# Around Lys62: mutations in an antibody interface on a DUF4242 protein

The most distinctive residue of this site is a lysine on a target helix. In the starting model, the antibody's heavy chain meets it with two acidic side chains and two aromatic rings, pairing its charge while covering its greasy length. Around it lie two glutamates, a tryptophan and a short run of loop residues, each asking for different chemistry.

The target is a bacterial DUF4242 domain-containing protein, and the binder is an antibody Fv, a heavy and a light variable domain. The structures are models, and every effect described here was computed from scores of the interface, not measured in an experiment.

Target sequence: MPKFLTFHCEPEKTWEKLEEAYKQLAKETTAVWIRTYYQREKGRRICEWDAPSEESIIVIFKRMCITWEEILSVEEILPMRWR

Starting antibody, heavy then light: VH: QVQLVQSGAEVKKPGSSVKVSCKASGGTYDYYDIGWVRQAPGQGLEWVGSVFFAAEYPNYARKFQGRVTITADKSSNIAYMELTSLRFEDTAVYYCAREGDYYKGSRSSGGFYAFAVWGQGTTVTVSS VL: QSALTQPPSASGSPGQSVTISCTGTYNDDNHFHGVSWYQQHAGKVPKLMIFEDSKRPSGVPDRFSGSKSGNTASLTVSGLQAEDEADYYCSSPINPNGGRVFGGGTKLTVL

Predicted complex (target, then binder):
């Protein structure tokens, strides 16, 4: 399944509001949320997804009124491959 | 330079259906909604529904659920709104409207969840 | 579904400032920053004046400003001019379904 990174900047969101959103994102099965890297001080997030397409992620965002800065299709390069 | 051009005026009888088209042209963004907003004579704006064009994924106002179908044809860049079981109170101007342009890494003339570009409107008159 | 409440009318003299309020009955501040404002002259199509609470599209004069605090958004028109006479609508996305709602509109009269 293709891998994506989604980039968000929502500095006004509290942790309580993010936690509520994460509970709903964790239930999605078509586009699967894997993890989020969160820069709390600036409200910036990088979310990792396994999904069939970029559009499948955007449908979730629009349903939940989530905004995003950028969505990148990516491949993992892991150092274990050479160890 | 996004433009939306709608189909012409319709006169319909109660109980019938109407299908309005909205052809989109121009723009540089791939991921936008086309929304349908109506305005009855002397009344305010009322959201009917939208379609996320790239995924052809619709969303409807609860009031219209079951009577409205909104579709997108990506190959022709046309969105459609079909309203069935027409009533006298469905007489209105029906606008299509598109979310604002944004470019990856920036937003220039509109943003998320705001209708930046409007079609000319299609008058639908329901009369016996 | 939540309603957005606007005063039905507002007025001011040329050069003055007028503020139009938009108050929600549903708490959806939690997930987005998306109040937009539209201007509609009689017989014309709506025009986007403010998006994402306070941002102006290119070509909208800076005498139009928007703000939001809690469940209330405001559109302020400063340096009021005759051409500002129009109907003004606020709009917001609706959680959790991703829909939209419009306020009932405010008729702004320039005296």

Numbering is sequential along each chain. The central lysine is target Lys62, paired with heavy Asp33 and Glu99 and packed against heavy Phe52 and Tyr113. Heavy Tyr31 sits on target Glu54, Glu55 and Ile58, while heavy Tyr102 and Phe112 lie against target Trp68. The light chain adds smaller contacts around target Cys65 and Arg63.

## The aromatic rings and the light-chain edge

Trial 1 combined heavy p.Tyr31Glu + p.Tyr57Phe + p.Phe112Trp, one mutation in each heavy-chain binding loop. By the model, this version was far less likely to bind than the starting design, which remained the current lead. Tyr31 had packed on target Glu54, Glu55 and Ile58 and hydrogen-bonded to Glu55; Tyr57 had packed on Val59, and Phe112 on Thr67 and Trp68. The variant could not be placed reliably, so its new contacts are unknown. One likely problem is that Glu31 would bring negative charge towards two target glutamates, but the trial cannot divide the loss among the three mutations.

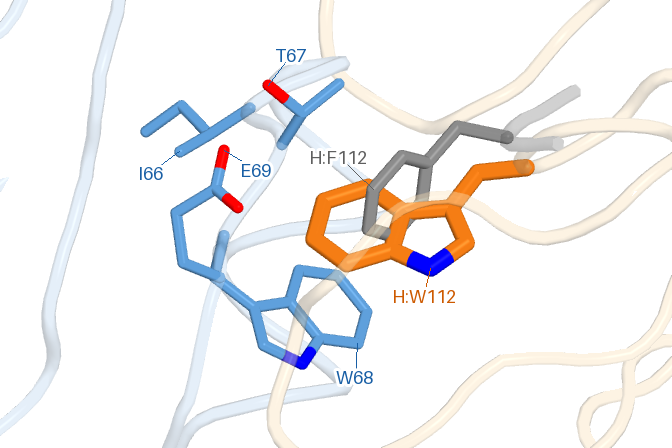
Heavy p.Phe112Trp, with the old side chain in gray, the new one in orange and target residues Ile66, Thr67, Trp68 and Glu69 in blue. Here and below, any dashes link polar atoms that lie close in one sampled model; the text counts only contacts that most of the models share.

Trial 2 paired heavy p.Phe112Ile, in the third loop, with light p.Phe32Arg, in the first. The model again favored the current lead, rating this pair less likely to bind. Light Phe32 had made no steady contact, whereas Arg32 formed a salt bridge with target Glu69, a hydrogen bond to the backbone of Trp68 and packing on Thr67. Yet the whole pose moved. Heavy Ile112 lost Thr67 and Trp68, keeping only a marginal contact with Lys62, and heavy Asp33 and Tyr113 lost their packing on Lys62. Isoleucine has no aromatic ring to offer Trp68, which may be part of the cost.

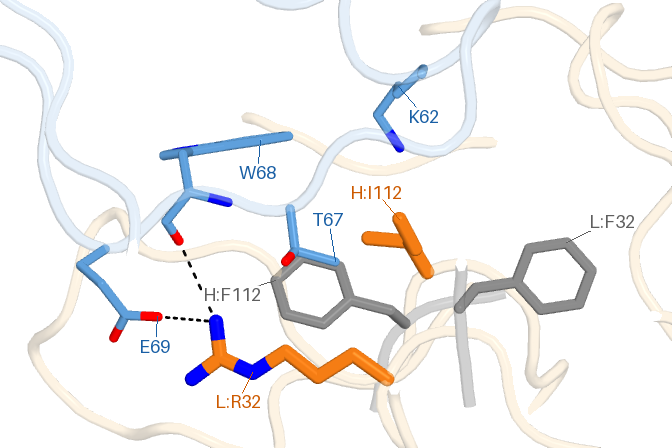
Light p.Phe32Arg and heavy p.Phe112Ile, shown with target Lys62, Thr67, Trp68 and Glu69.

Trial 3 made a single mutation, light p.His33Met, in the first light-chain loop. It was predicted to be far less likely to bind, so the lead did not change. His33 had no steady contact with the target, and Met33 could not be placed with confidence. The contacts therefore leave this large drop unexplained.

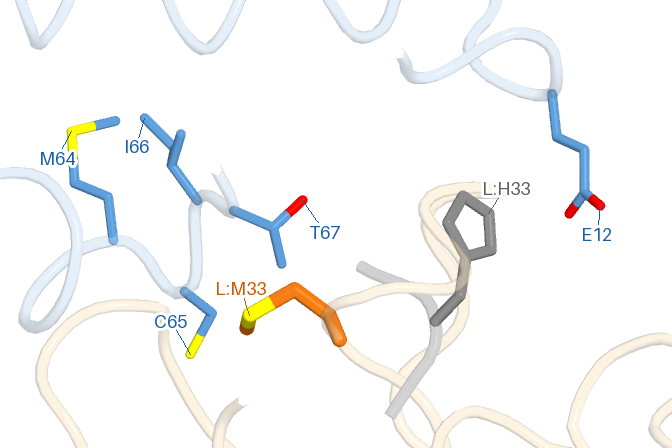
Light p.His33Met beside target Glu12, Met64, Cys65, Ile66 and Thr67.

## Heavy Tyr31 and Phe52 on the target helix

Trial 4 brought together heavy p.Tyr31Leu + p.Arg107Val and light p.Gly98Leu. The computed result was a design less likely to bind, and the current lead stayed in place. Tyr31 had its packing and hydrogen bond on the glutamate-rich helix, Gly98 shared a backbone-to-backbone hydrogen bond with target Arg63, and Arg107 had no steady contact. The model gave no dependable placement for the replacements. Leucine cannot supply the polar group that tyrosine offers the glutamates, a plausible but not isolated reason.

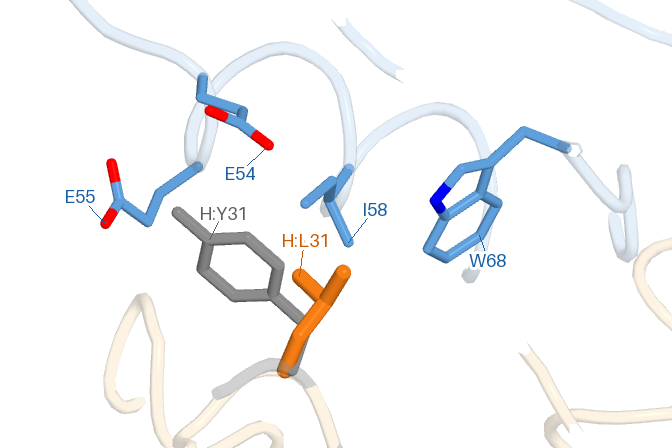
Heavy p.Tyr31Leu near target Glu54, Glu55, Ile58 and Trp68.

Trial 5 tested heavy p.Tyr31Gln + p.Tyr102Asn, in the first and third loops. This pair, too, came out less likely to bind than the lead, which was kept. Before the change, Tyr31 covered Glu54, Glu55 and Ile58, and Tyr102 packed on Trp68; afterwards neither position was modelled with confidence. Both mutations swap an aromatic ring for a smaller polar side chain, which probably gives up packing.

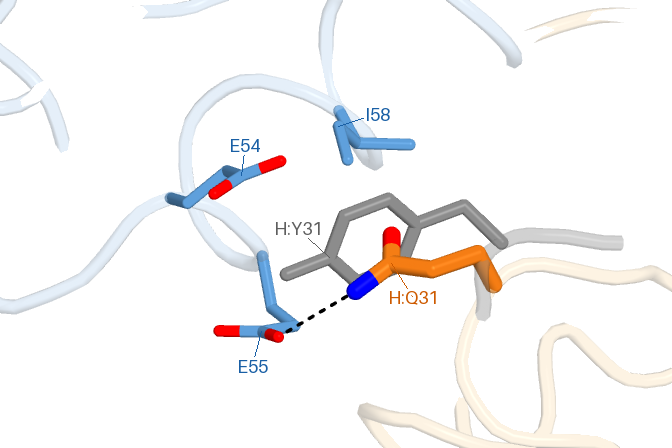
Heavy p.Tyr31Gln and target residues Glu54, Glu55 and Ile58.

Trial 6 joined heavy p.Phe52His, in the second loop, to light p.Asn97Arg, in the third. Predicted binding became far less likely, and the lead was unchanged. Phe52 had packed on target Ile58, Val59 and Lys62, while Asn97 only grazed Arg63. No reliable pose shows what replaced those contacts. Histidine is more polar than phenylalanine and so probably a poorer match for Ile58 and Val59, though Arg97 may also have contributed.

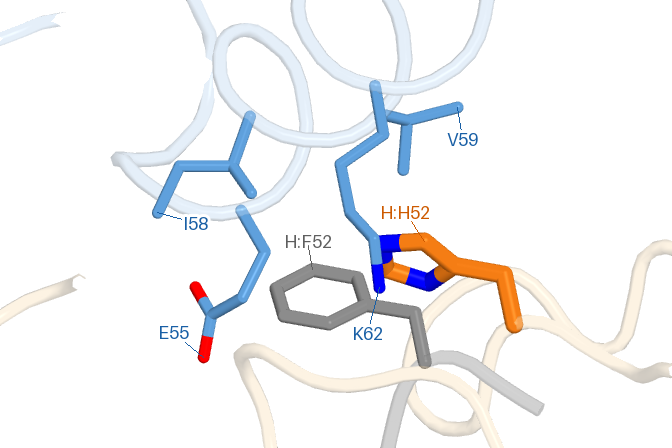
Heavy p.Phe52His with target Glu55, Ile58, Val59 and Lys62.

Trial 7 combined heavy p.Tyr31Phe with light p.His33Ser. The model considered it less likely to bind, leaving the current lead as it was. Phenylalanine keeps tyrosine's ring but lacks its hydroxyl, so it cannot make the side-chain hydrogen bond that Tyr31 made to target Glu55. That may explain some of the loss, but the new pose was uncertain and His33 had changed as well.

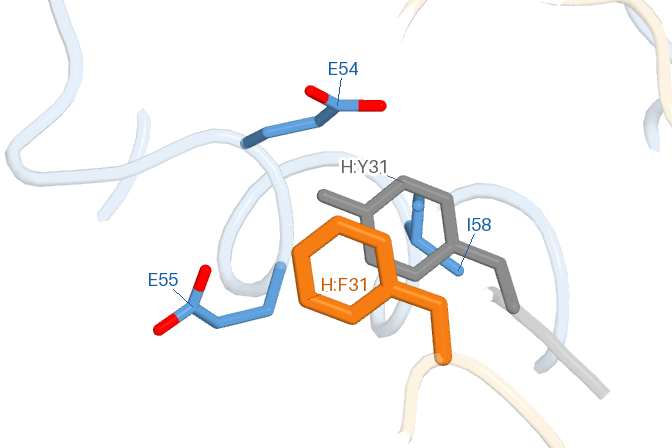
Heavy p.Tyr31Phe near target Glu54, Glu55 and Ile58.

## The long third loop of the heavy chain

Trial 8 paired heavy p.Asp101Glu with light p.Val35Phe. This version was more likely to bind, by the model, and became the current lead. Neither position had a steady target contact before or after the change, and heavy Glu99 even lost its salt bridge with Lys62. The listed contacts do not account for the improvement, nor do they show which mutation mattered.

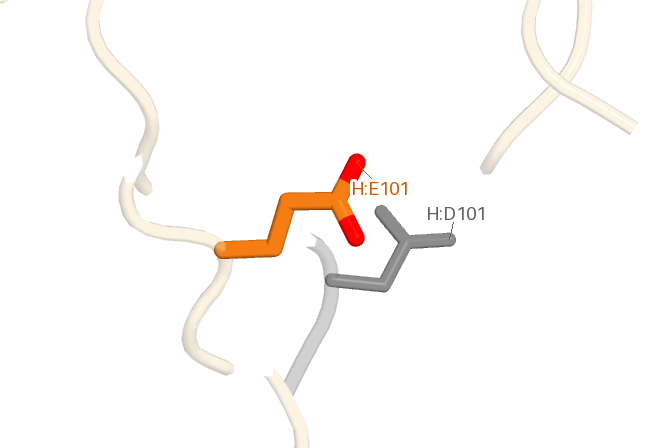
Heavy p.Asp101Glu, where no target residue is close enough to be drawn.

Trial 9 added heavy p.Tyr103Leu + p.Ser108His + p.Ser109Arg to that lead. The design was now predicted to be far more likely to bind, and it took over as the lead. Ser109 had made no steady contact; Arg109 packed on target Glu69, formed a salt bridge with it and shared a backbone-to-backbone hydrogen bond. His108 gained a hydrogen bond to Trp68 through its own backbone, while Leu103 stayed clear of the target. Elsewhere, Glu99 recovered its salt bridge with Lys62, but Tyr102 lost Trp68 and Arg107 lost its salt bridge with Glu69. The opposite charges of Arg109 and Glu69 offer a reasonable explanation, though the three mutations were not separated.

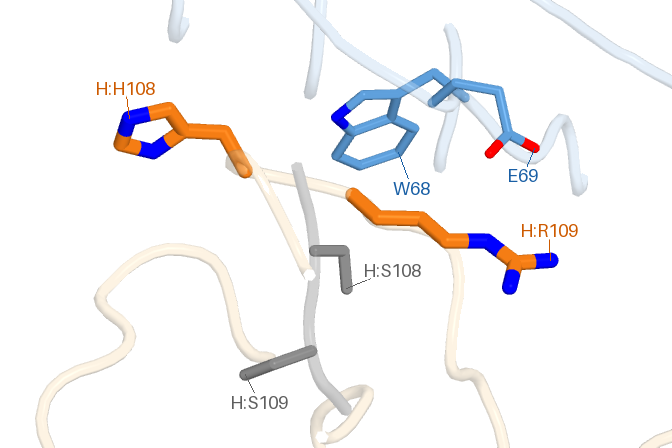
Heavy p.Ser108His and p.Ser109Arg beside target Trp68 and Glu69.

Trial 10 tried heavy p.Phe52Lys + p.Gly111Ser. It was judged far less likely to bind, so the lead from trial 9 carried on. Phe52 had packed on Glu55, Ile58, Val59 and Lys62, and Gly111 had touched Ile66, Thr67 and Trp68 only lightly. Neither replacement could be placed reliably. A lysine at position 52 would put positive charge near target Lys62 and remove an aromatic ring, a likely handicap, but Ser111 could share the blame.

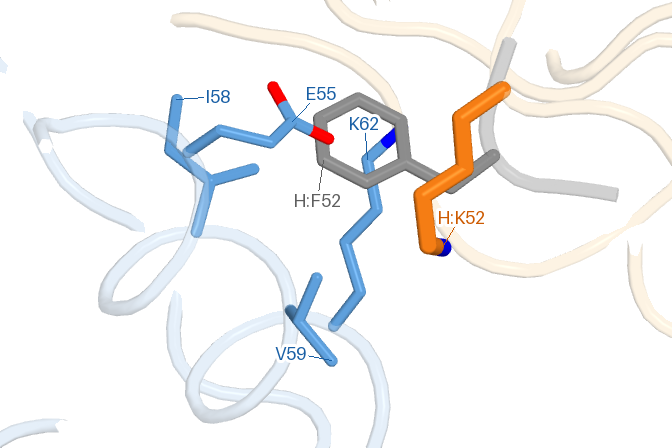
Heavy p.Phe52Lys with target Glu55, Ile58, Val59 and Lys62.

Trial 11 changed one residue, heavy p.Tyr31Arg. On its own it made binding far less likely in the model, and the lead stood. Tyr31 had packed on Glu54, Glu55 and Ile58, hydrogen-bonded to Glu55 and reached Lys62 through its backbone; Arg31 kept no steady contact. Its charge might seem suited to the glutamates, but it apparently could not replace the tyrosine's combined packing and polar contact.

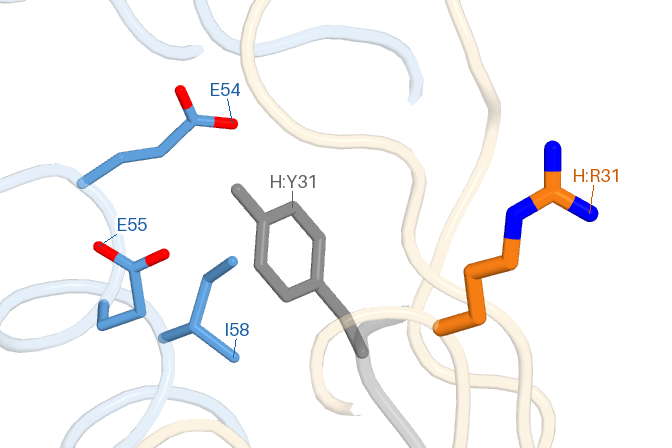
Heavy p.Tyr31Arg near target Glu54, Glu55 and Ile58.

Trial 12 introduced heavy p.Ser106Tyr. The model saw it as about equally likely to bind, and the mutation was not carried forward. Position 106 made no steady target contact with either residue. Nearby, Arg107 gained a salt bridge with target Glu69 while Arg109 lost its own, and Arg107 also came close to the like-charged Arg44. Exchanging one arginine for another at Glu69 is consistent with the lack of change.

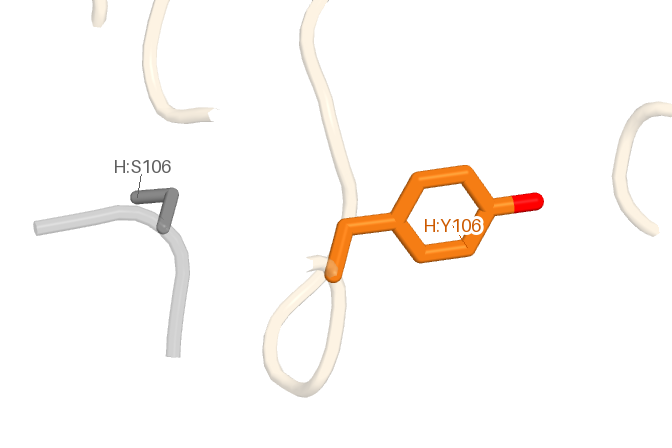
Heavy p.Ser106Tyr, with no target residue close enough to be drawn.

## The light chain's third loop

Trial 13 made one mutation, light p.Asn95Thr. It was more likely to bind, according to the model, and became the current lead. Asn95 had packed on target Met64; Thr95 packed on both Met64 and Cys65. Light His33 also gained packing on Lys17, and light Pro96 on Gln24. Threonine's side chain is less polar than asparagine's, which may suit Met64 and Cys65 better.

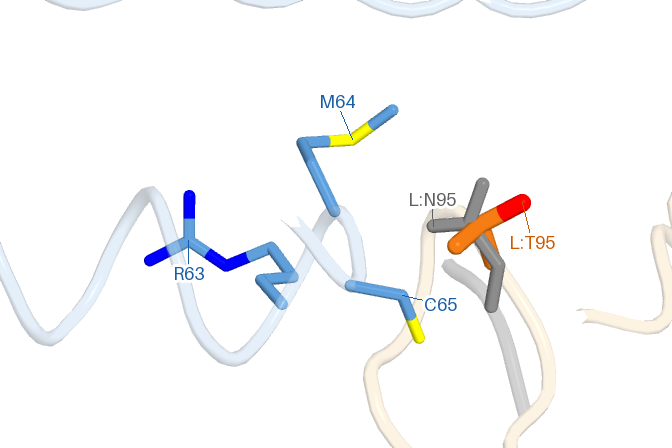
Light p.Asn95Thr with target Arg63, Met64 and Cys65.

Trial 14 combined heavy p.Tyr31Arg with light p.Asn30Glu + p.Gly98Ala. Predicted binding was far less likely, and the lead with Thr95 remained. This time Arg31 formed a salt bridge with Glu54 and kept the backbone hydrogen bond to Lys62, but the tyrosine's packing was gone. Ala98 packed on Arg63 in place of the backbone hydrogen bond made by Gly98, and position 30 had no steady contact either way. The salt bridge evidently did not make up for what was lost.

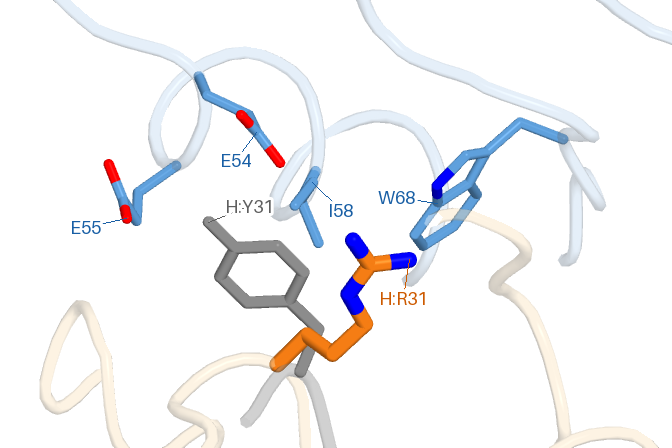
Heavy p.Tyr31Arg beside target Glu54, Glu55, Ile58 and Trp68.

Trial 15 kept heavy p.Tyr31Arg + light p.Gly98Ala and left Asn30 alone. It too was far less likely to bind by the model's estimate, and the lead held. Arg31 again traded tyrosine's contacts for a salt bridge with Glu54, and Ala98 again packed on Arg63 without the backbone hydrogen bond. Light Pro96 also lost Gln24 and Met64. Since Arg31 fared badly alone in trial 11, it is a probable contributor here; the share due to Ala98 is unresolved.

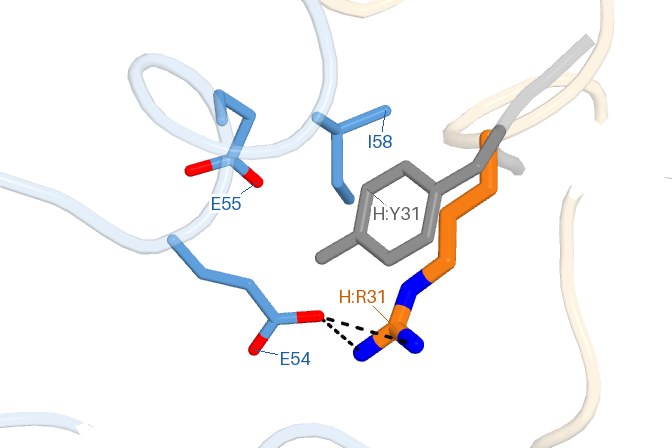
Heavy p.Tyr31Arg with target Glu54, Glu55 and Ile58.

Trial 16 combined heavy p.Arg109Ser with light p.Thr95Asn, which restored the earlier asparagine. The model made this pair far less likely to bind, and the lead was retained. Arg109 had packed on and salt-bridged Glu69 and hydrogen-bonded to Thr67; Ser109 made no steady contact. Asn95 hydrogen-bonded to the backbone of Met64 but lost threonine's packing. Heavy Glu99 also lost its salt bridge with Lys62. Serine carries no charge to pair with Glu69, a likely part of the drop.

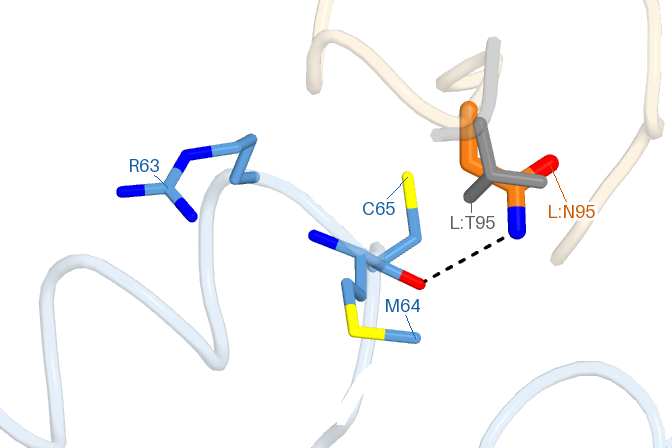
Light p.Thr95Asn near target Arg63, Met64 and Cys65.

The best design overall is therefore the lead from trial 13, predicted to be far more likely to bind than the starting antibody. It carries heavy p.Asp101Glu + p.Tyr103Leu + p.Ser108His + p.Ser109Arg and light p.Val35Phe + p.Asn95Thr.

Final antibody, heavy then light: VH: QVQLVQSGAEVKKPGSSVKVSCKASGGTYDYYDIGWVRQAPGQGLEWVGSVFFAAEYPNYARKFQGRVTITADKSSNIAYMELTSLRFEDTAVYYCAREGEYLKGSRHRGGFYAFAVWGQGTTVTVSS VL: QSALTQPPSASGSPGQSVTISCTGTYNDDNHFHGFSWYQQHAGKVPKLMIFEDSKRPSGVPDRFSGSKSGNTASLTVSGLQAEDEADYYCSSPITPNGGRVFGGGTKLTVL

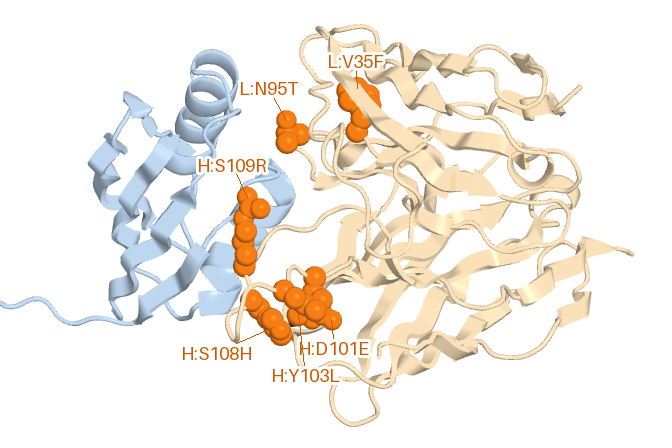
The whole final complex, with the target in pale blue, the binder in pale orange and the side chains that differ from the start as orange spheres.

## What this target wants from a binder

The predictions favor keeping tyrosine at heavy position 31, where a ring and a hydroxyl together serve Glu54, Glu55 and Ile58. Glutamate, leucine, glutamine, phenylalanine and arginine all appeared in less favorable designs, although only arginine was tested there alone. At heavy position 52, a greasy aromatic seems to suit Ile58, Val59 and the length of Lys62; histidine and lysine fared poorly, each alongside another mutation. Lys62 itself is met by acids, heavy Asp33 and Glu99, so added positive charge nearby looks risky.

Towards Glu69, the modelled interface favors an arginine from the heavy chain's third loop, with Arg109 the best-supported choice despite its companion mutations. On the light chain, a small, less polar threonine at position 95 is preferred over asparagine beside Met64 and Cys65, and His33 is best left alone, at least against methionine. Gly98 offers Arg63 a backbone hydrogen bond, but its own importance was never isolated. The broader caution is that a new salt bridge does not guarantee a better design if it costs packing or shifts the pose.